Client: The target is urea amidohydrolase from Pseudomonadota, perhaps one domain of it: MNLTEKGTKTAKLSASDRIIYADNHLIHGPDDITAYMKGVCYDAAAYMRYLYNAKISFDQLTSISAQNWLPVFKFAEGRMWDGRNSLPGGKAIGFCRVKGMEFFHAAVAVGGTEIRAINGGLLGAGWLHPVDLRKVLTQKNPDGSFKYDGTDIFVYISNL
The starting binder, a nanobody, numbered sequentially rather than by an antibody scheme: QVKLEESGGGLVQAGRSLRLSCAASEHISSFFAMGWFRQAPGKERESVAVIFLAGGVASYADSVKGRFTISRDNAKKTLYLQMNSLKPEDTAVYYCAAAPPGAGKISSWGQGTQVTVSS

The two are predicted to dock like this:
């Protein structure tokens, strides 16, 4: 993804300082992630995972973009969210259409059942307005999918 | 790339059964998802049945629920579609599709097998 000047400076902080910065400015603080990087939902999730010291190199951060992040996240190797328990803070959350066998959105867990994202409509249109997944995904199917936008989706918690 | 080859299609009378097979060139036990899709003349390709690695749960199109069953045999690297109580509306080319580990989407398609259901 293309980083802004602010995004590059933040990405070059020490490992411990990146975590503190992400917590104070992006998860719990006032900043829009679009001040740090240019991209879509997958890029925003990848930038946050990098700040939390996930196994993402700086070269990957600046060379991978959009849905090309999916082979790095490997959401399907993670675990499915049950619709009840808290999401692990700072983890990437992937959304998959059941019938199309296709991921279409990614977000970041920010506490409780809340997420932040960009470009995701009801699953997070902009970073500044967190979304409570329990308030959006109200109908769970027996197979563990949720009704969403006229179809069924799975919600995955990445191991990355 | 995973190669997929469908078989078991043909002409069948309405109310009868057919079993489609999809042979994979690789082990399928670690695939994210596999599925059957179909395309009738003049229509877009549609999902028929899918199976996901996580939970092993199958999902079906409403038009085939209770009549079709998706299953897999990991030892044979084969995906199956058991089609019971066939209707003329089930007439289509049936395609096998796979999403291997780490993919976020379908990356492999079979060439298709014709199923024709006569009234």
């Amino acid at each position: 993804m293309n980083l802004t000047e602010k995004g590059t400076k933040t990405a070059k902080l020490s490992a411990s300082d990146r975590i503190i910065y992400a917590d104070n400015h992006l998860i719990h603080g006032p900043d829009d992630i679009t001040a740090y990087m240019k991209g879509v939902c997958y890029d925003a999730a990848a930038y946050m995972r990098y700040l939390y010291n996930a196994k993402i190199s700086f070269d990957q951060l600046t060379s991978i973009s959009a849905q090309n992040w999916l082979p790095v996240f490997k959401f399907a190797e993670g675990r499915m969210w049950d619709g009840r328990n808290s999401l692990p803070g700072g983890k990437a959350i992937g959304f998959c259409r059941v019938k199309g066998m296709e991921f279409f959105h990614a977000a970041v867990a920010v506490g409780g059942t809340e997420i932040r994202a960009i470009n995701g409509g009801l699953l997070g249109a902009g970073w500044l307005h967190p979304v409570d997944l329990r308030k959006v995904l109200t109908q769970k199917n027996p197979d563990g999918s949720f009704k969403y936008d006229g179809t069924d989706i799975f919600v995955y918690i990445s191991n990355l | 790339q995973v190669k997929l080859e469908e078989s078991g299609g043909g002409l069948v009378q309405a109310g009868r059964s057919l079993r489609l097979s999809c042979a994979a060139s690789e082990h399928i036990s670690s695939f994210f998802a596999m599925g059957w899709f179909r395309q009738a003349p003049g229509k877009e390709r549609e999902s028929v049945a899918v199976i996901f690695l996580a939970g092993g749960v199958a999902s079906y199109a409403d038009s085939v629920k209770g009549r079709f069953t998706i299953s897999r045999d990991n030892a044979k690297k084969t995906l199956y579609l058991q089609m019971n109580s066939l209707k003329p509306e089930d007439t289509a080319v049936y395609y096998c599709a796979a999403a291997p580990p780490g993919a976020g989407k379908i990356s492999s398609w079979g060439q298709g097998t014709q199923v024709t259901v006569s009234s």
The structures are computed models, and every effect on binding is a computational call from how a structure prediction model scored the interface, not a measurement. The first trial makes two edits in CDR2 of the starting design, Val50 to Leu and Ala54 to Thr. Do they confer improved recognition of the target?

Consultant: No, recognition is predicted to worsen, by a large margin. In the parent, meaning the best design so far, binder Val50 sits against target Val98, Lys99 and Met101, while Ala54 only grazes Met80. With both edits the model can't place the binder reliably, so there are no new contacts to read. Leu may be too large for Val50's spot, but the trial doesn't separate the two edits. The starting design remains the parent.

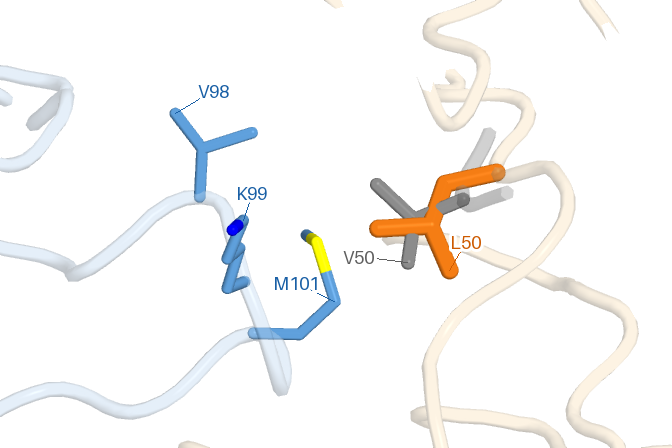
Binder Val50 to Leu near target Val98, Lys99 and Met101, with the old side chain in gray, the new one in orange and target residues in blue. Dashes in these pictures mark polar contacts in a single prediction; the text follows the consensus of the predictions, so the two can differ.

Client: Next, Phe32 in CDR1 and Phe52 in CDR2 both change to Asn. Is it true, as my colleague thinks, that this variant binds more poorly than the parent?

Consultant: Yes, your colleague is right as far as the predictions go, and the drop is large. In the parent, Phe32 lies against target Ala76, Cys96 and Phe103, and Phe52 covers Val98, Met101 and Phe154. The variant has no dependable modelled position. Asn is smaller and polar, so it probably suits these largely greasy surroundings badly. Which substitution does more harm is unknown, and the parent is unchanged.

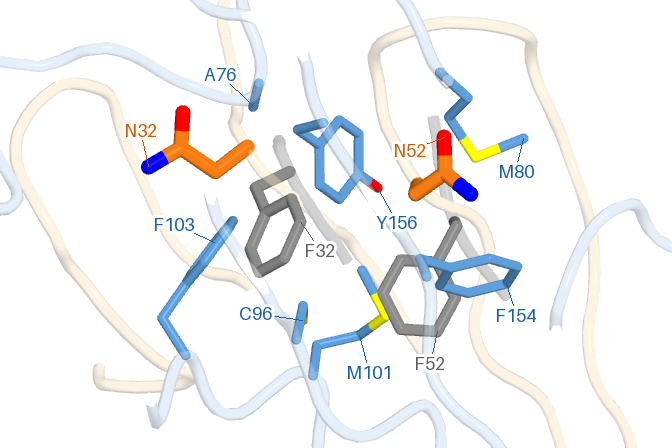
Binder Phe32 to Asn and Phe52 to Asn, with target Ala76, Met80, Cys96, Met101, Phe103, Phe154 and Tyr156.

Client: Now Phe32 changes alone, to Pro. Is this edit expected to increase the affinity of the binder for the target?

Consultant: No; a large decrease is expected. The contacts with target Ala76, Cys96 and Phe103 can no longer be modelled with any certainty. This edit stands alone, so the predicted loss belongs to position 32. Pro lacks the broad aromatic ring of Phe, which is a likely reason. The parent stays as it was.

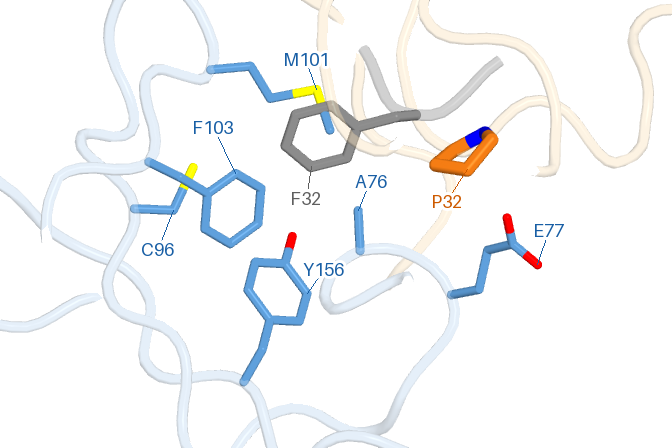
Binder Phe32 to Pro, with target Ala76, Glu77, Cys96, Met101, Phe103 and Tyr156.

Client: Should Ser59 to Thr, at the far end of CDR2, be avoided?

Consultant: Yes, predicted binding drops sharply. That is surprising, because Ser59 makes only a slight contact with target Val98, and Thr adds just one methyl group. The binder's placement becomes unreliable all the same. The contacts don't explain so large an effect, and the edit is not carried forward.

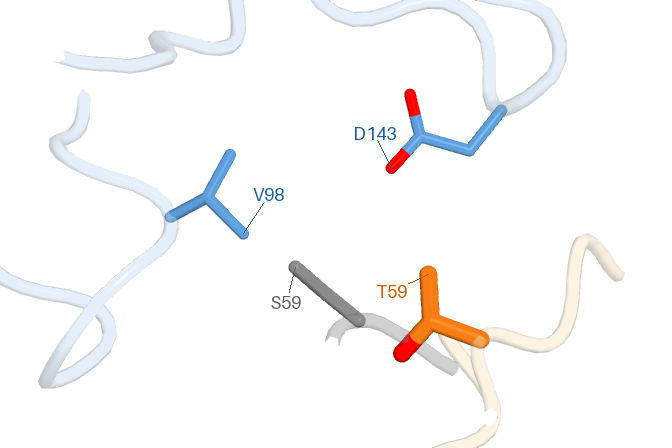
Binder Ser59 to Thr, with target Val98 and Asp143.

Client: The next trial returns to the two aromatics, with Phe32 to Ile and Phe52 to Ile together. Does this pair confer improved recognition?

Consultant: No, recognition is predicted to worsen greatly. Ile is greasy, as Phe is, yet the model again finds no trustworthy position for the binder. Phe32's contacts with target Ala76, Cys96 and Phe103, and Phe52's with Val98, Met101 and Phe154, may depend on a flat aromatic ring and not on greasiness alone. The edits are not separated, and the parent holds.

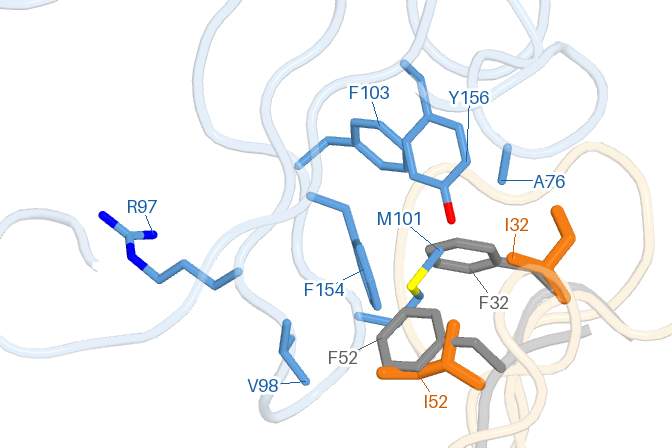
Binder Phe32 to Ile and Phe52 to Ile, with target Ala76, Arg97, Val98, Met101, Phe103, Phe154 and Tyr156.

Client: Ala54 in CDR2 now changes to Lys. My colleague expects poorer binding than the parent. Is that so?

Consultant: No, it is predicted to bind more strongly. Ala54 has only a faint contact with target Met80. The Lys54 side chain instead hydrogen-bonds to the target backbone at Glu77 and Gly78. A long, polar side chain can plausibly reach partners that Ala cannot. As the only edit, it earns the credit, and the Lys54 design becomes the parent.

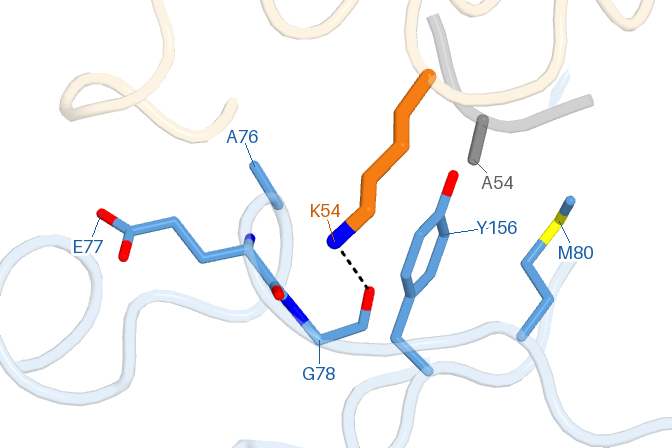
Binder Ala54 to Lys, with target Ala76, Glu77, Gly78, Met80 and Tyr156.

Client: Building on that, Val57 in CDR2 changes to Ile and Gly102 in CDR3 to Ser. Is an increase in affinity expected?

Consultant: Yes, an increase is expected. Val57 touches target Asp143 and Phe154; Ile57 keeps both and adds Met80, as a slightly larger greasy side chain might. Ser102 makes the same light contact with Leu70 and Pro71 that Gly102 did. The visible gain is at position 57, but the edits were made together, so the credit stays shared. Both enter the new parent.

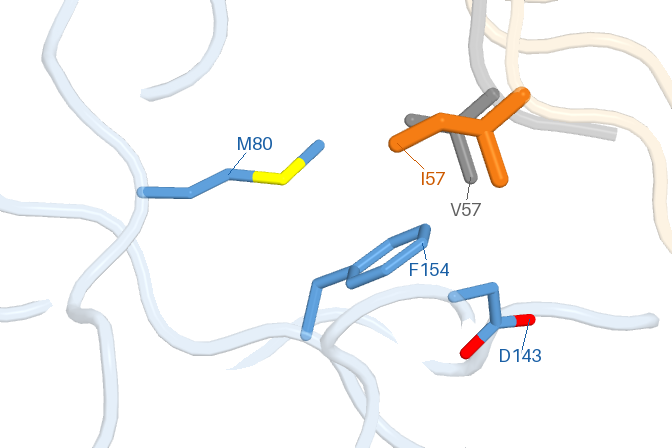
Binder Val57 to Ile, with target Met80, Asp143 and Phe154.

Client: Three edits follow: Gly55 to Glu in CDR2, and Pro101 to Ala and Lys105 to Arg in CDR3. Should they be avoided?

Consultant: No, together they are predicted to boost binding. Gly55 has no steady contact, whereas Glu55 rests against target Met80 and hydrogen-bonds to Tyr156. Ala101 swaps Pro101's contact with Glu77 for faint ones with Lys74, Ala76 and Glu77. Arg105 stays against Glu102, as Lys105 did, keeping a positive charge beside a negative one. Phe52 loses its contact with Met101. Glu55's new contacts may help, but no edit is isolated. All three join the parent.

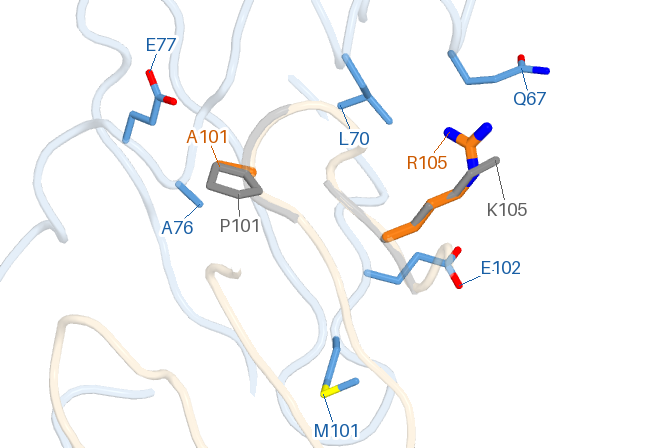
Binder Pro101 to Ala and Lys105 to Arg, with target Gln67, Leu70, Ala76, Glu77, Met101 and Glu102.

Client: Gly35, at the end of CDR1, changes to Val. Does that confer improved recognition?

Consultant: No, recognition is predicted to be much worse. Residue 35 touches target Met101 only lightly before and after, but its neighbors shift. Binder Phe32 trades Cys96 for Tyr156, Phe37 loses Met101, and the Ser47 side chain moves its hydrogen bond from the backbone of Lys99 to that of Gly100. Phe52 does gain Met101. Val's extra bulk may be what disturbs the arrangement. The parent is kept.

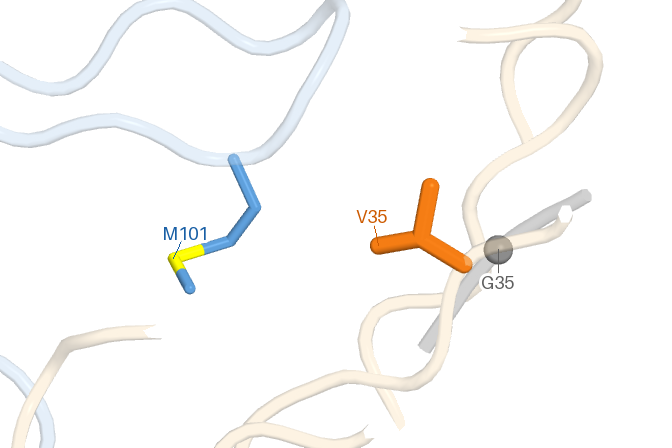
Binder Gly35 to Val, with target Met101.

Client: Another three edits: Ala33 to Val in CDR1, with Ala103 to Trp and Gly104 to Asp in CDR3. My colleague thinks this variant binds more poorly than the parent. Your opinion?

Consultant: The predictions side with your colleague, and the gap is large. In the parent, Ala33 lies against target Met101, Ala103 brushes Leu70, and Gly104 pairs with Phe103, backbone to backbone. The variant cannot be positioned with confidence. All three edits add bulk to small residues at the interface, which may be the trouble, but their effects can't be told apart. The parent does not change.

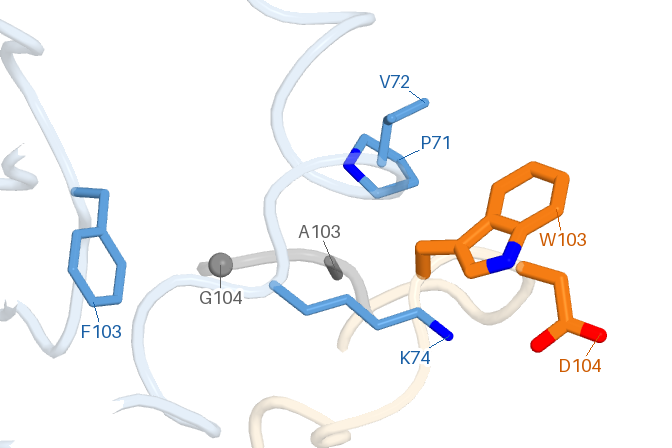
Binder Ala103 to Trp and Gly104 to Asp, laid onto the earlier design's pose, with target Pro71, Val72, Lys74 and Phe103.

Client: Glu55 now changes to Leu, and Ala101 to Tyr. Is this pair expected to increase affinity?

Consultant: No; essentially no change is expected. Leu55 keeps target Met80 and gains Phe154, but gives up the hydrogen bond to Tyr156. Tyr101 makes firmer contact with Ala76 and Glu77 than Ala101 does, while Phe32 loses Cys96. The gains and losses may roughly cancel. With no predicted advantage, the pair is not adopted.

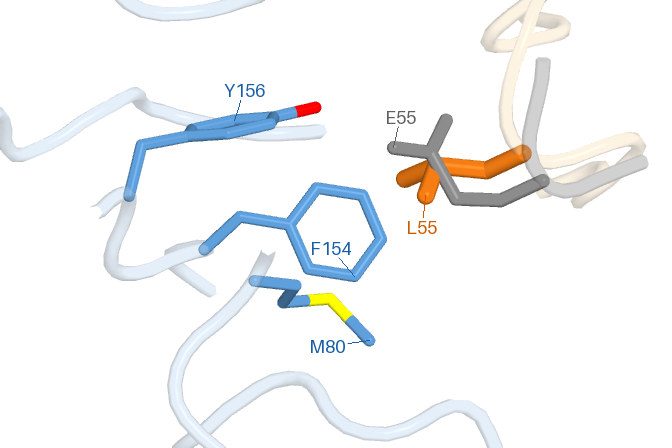
Binder Glu55 to Leu, with target Met80, Phe154 and Tyr156.

Client: Should Ala97 to Ile, at the start of CDR3, be avoided?

Consultant: Yes, predicted binding falls steeply. Ala97 only skims target Met101, and Ile97 presses against it more fully. Yet Phe32 loses its own contact with Met101, Ser47 its packing against Lys99, and Val50 its contact with Val98. The larger side chain probably crowds its neighbors, so one added contact costs several. The parent stands.

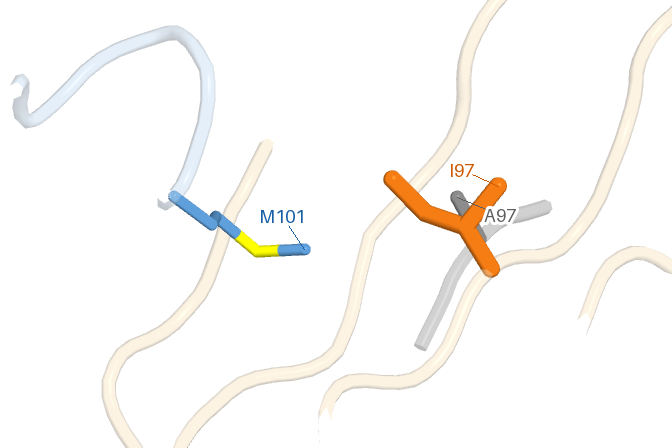
Binder Ala97 to Ile, with target Met101.

Client: Gly104 in CDR3 changes to Phe, on its own this time. Does it confer improved recognition?

Consultant: No, recognition is predicted to worsen, though less drastically than in the Ala97 trial. Phe104 gains contacts with target Leu70, Pro71, Phe75, Ala76 and Phe103. In exchange, the backbone pairing with Phe103 disappears, Ala99 leaves Met101, and Arg105 leaves Glu102. The bulky ring may displace this part of the loop. Gly104 stays in the parent.

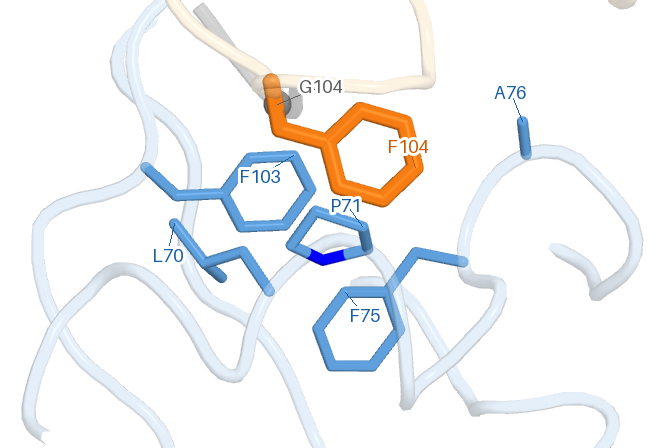
Binder Gly104 to Phe, with target Leu70, Pro71, Phe75, Ala76 and Phe103.

Client: Val50 changes to Thr, together with Ile106 to Tyr in CDR3. Is this variant a poorer binder than the parent, as my colleague believes?

Consultant: Yes, by a wide margin in the predictions. Val50 sits against target Val98, Lys99 and Met101, and Ile106 also meets Met101. Neither replacement gets a reliable modelled position. Thr is close to Val in size but more polar, which may suit this greasy patch less well. Tyr106 could equally be responsible, and the parent is retained.

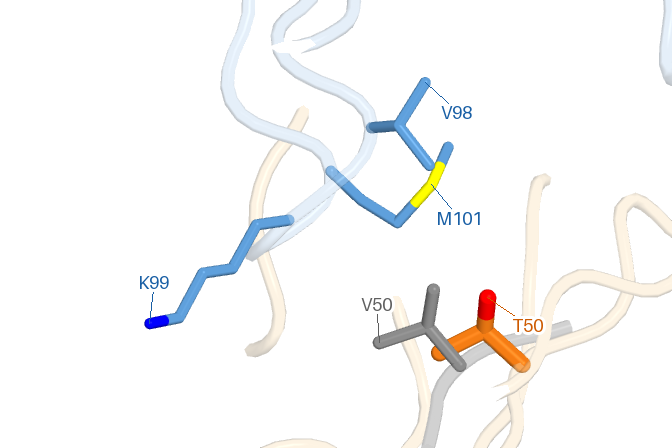
Binder Val50 to Thr, with target Val98, Lys99 and Met101.

Client: In CDR2, Ile57 changes to Met and Ser59 to Arg. Is an increase in affinity expected?

Consultant: No; a decrease is expected. Met57 keeps target Asp143 and Phe154 but loses Met80. Arg59 looks attractive on paper, with salt bridges to Asp143 and Asp152, a hydrogen bond to Ser145 and contact with Val98. The contacts don't explain why the pair still scores worse, nor which edit is at fault. Neither is carried forward.

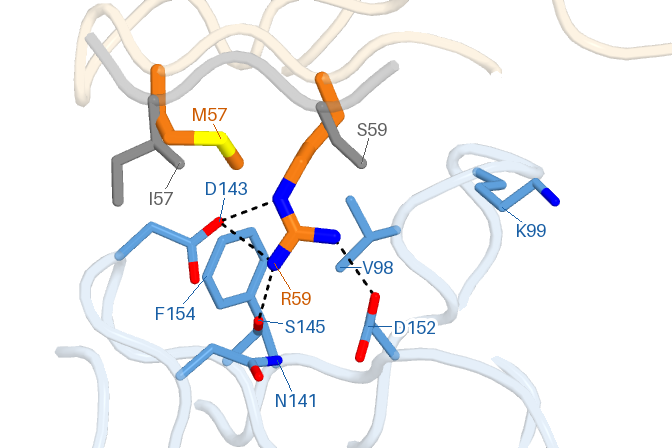
Binder Ile57 to Met and Ser59 to Arg, with target Val98, Lys99, Asn141, Asp143, Ser145, Asp152 and Phe154.

Client: Phe32 to Gln and Phe52 to Leu come next. Should this pair be avoided?

Consultant: Yes, predicted binding drops heavily. Phe32 now covers target Ala76, Cys96, Met101 and Phe103, and Phe52 covers Cys96, Val98 and Phe154. The variant has no credible placement. Both edits remove an aromatic ring, a plausible cause, though their shares are unknown. The parent is unchanged.

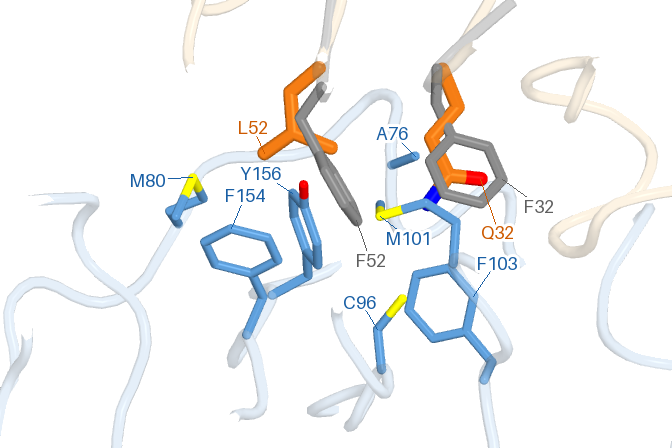
Binder Phe32 to Gln and Phe52 to Leu, with target Ala76, Met80, Cys96, Met101, Phe103, Phe154 and Tyr156.

Client: Which design is best overall, then?

Consultant: It is the parent that emerged from the Gly55, Pro101 and Lys105 trial. It carries Lys54, Glu55, Ile57, Ala101, Ser102 and Arg105, and is predicted to bind far better than the starting design: QVKLEESGGGLVQAGRSLRLSCAASEHISSFFAMGWFRQAPGKERESVAVIFLKEGIASYADSVKGRFTISRDNAKKTLYLQMNSLKPEDTAVYYCAAAPASAGRISSWGQGTQVTVSS

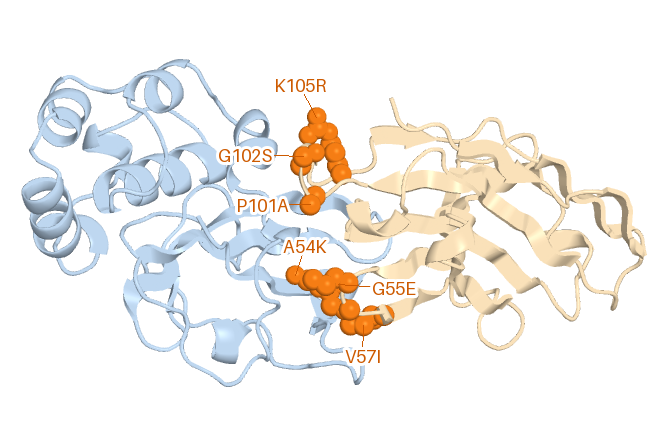
The whole complex, with the target in pale blue, the binder in pale orange and the side chains that differ from the start as orange spheres.

Client: What does this target want from a binder?

Consultant: The predictions favor a greasy, closely fitted center around target Met101, met by binder Phe32, Ala33, Phe37, Val50, Ala99 and Ile106. Position 32 should stay Phe: Pro alone is heavily penalized, and Asn, Ile and Gln fail alongside changes at 52. Phe52 is best kept too, though it was never tested alone. The same caution applies to Val50, where Leu and Thr each fail in company.

Around that center, polar reach pays. Lys54 is the clearest gain, through the target backbone near Gly78. Ser47 holds the backbone of Lys99, and Arg105 sets a positive charge against Glu102. Glu55 is a reasonable choice, but Leu seems tolerated there when Tyr is at 101. Ile57 suits the patch formed by Met80, Asp143 and Phe154, although its benefit was never isolated.

Avoid bulk at Gly35, Ala97 and Gly104, where single larger replacements are all predicted to hurt. Leave Ser59 alone as well: Thr is costly by itself, and Arg, paired with Met57, brings no benefit despite its added contacts. A new contact is worth having only if its neighbors keep theirs.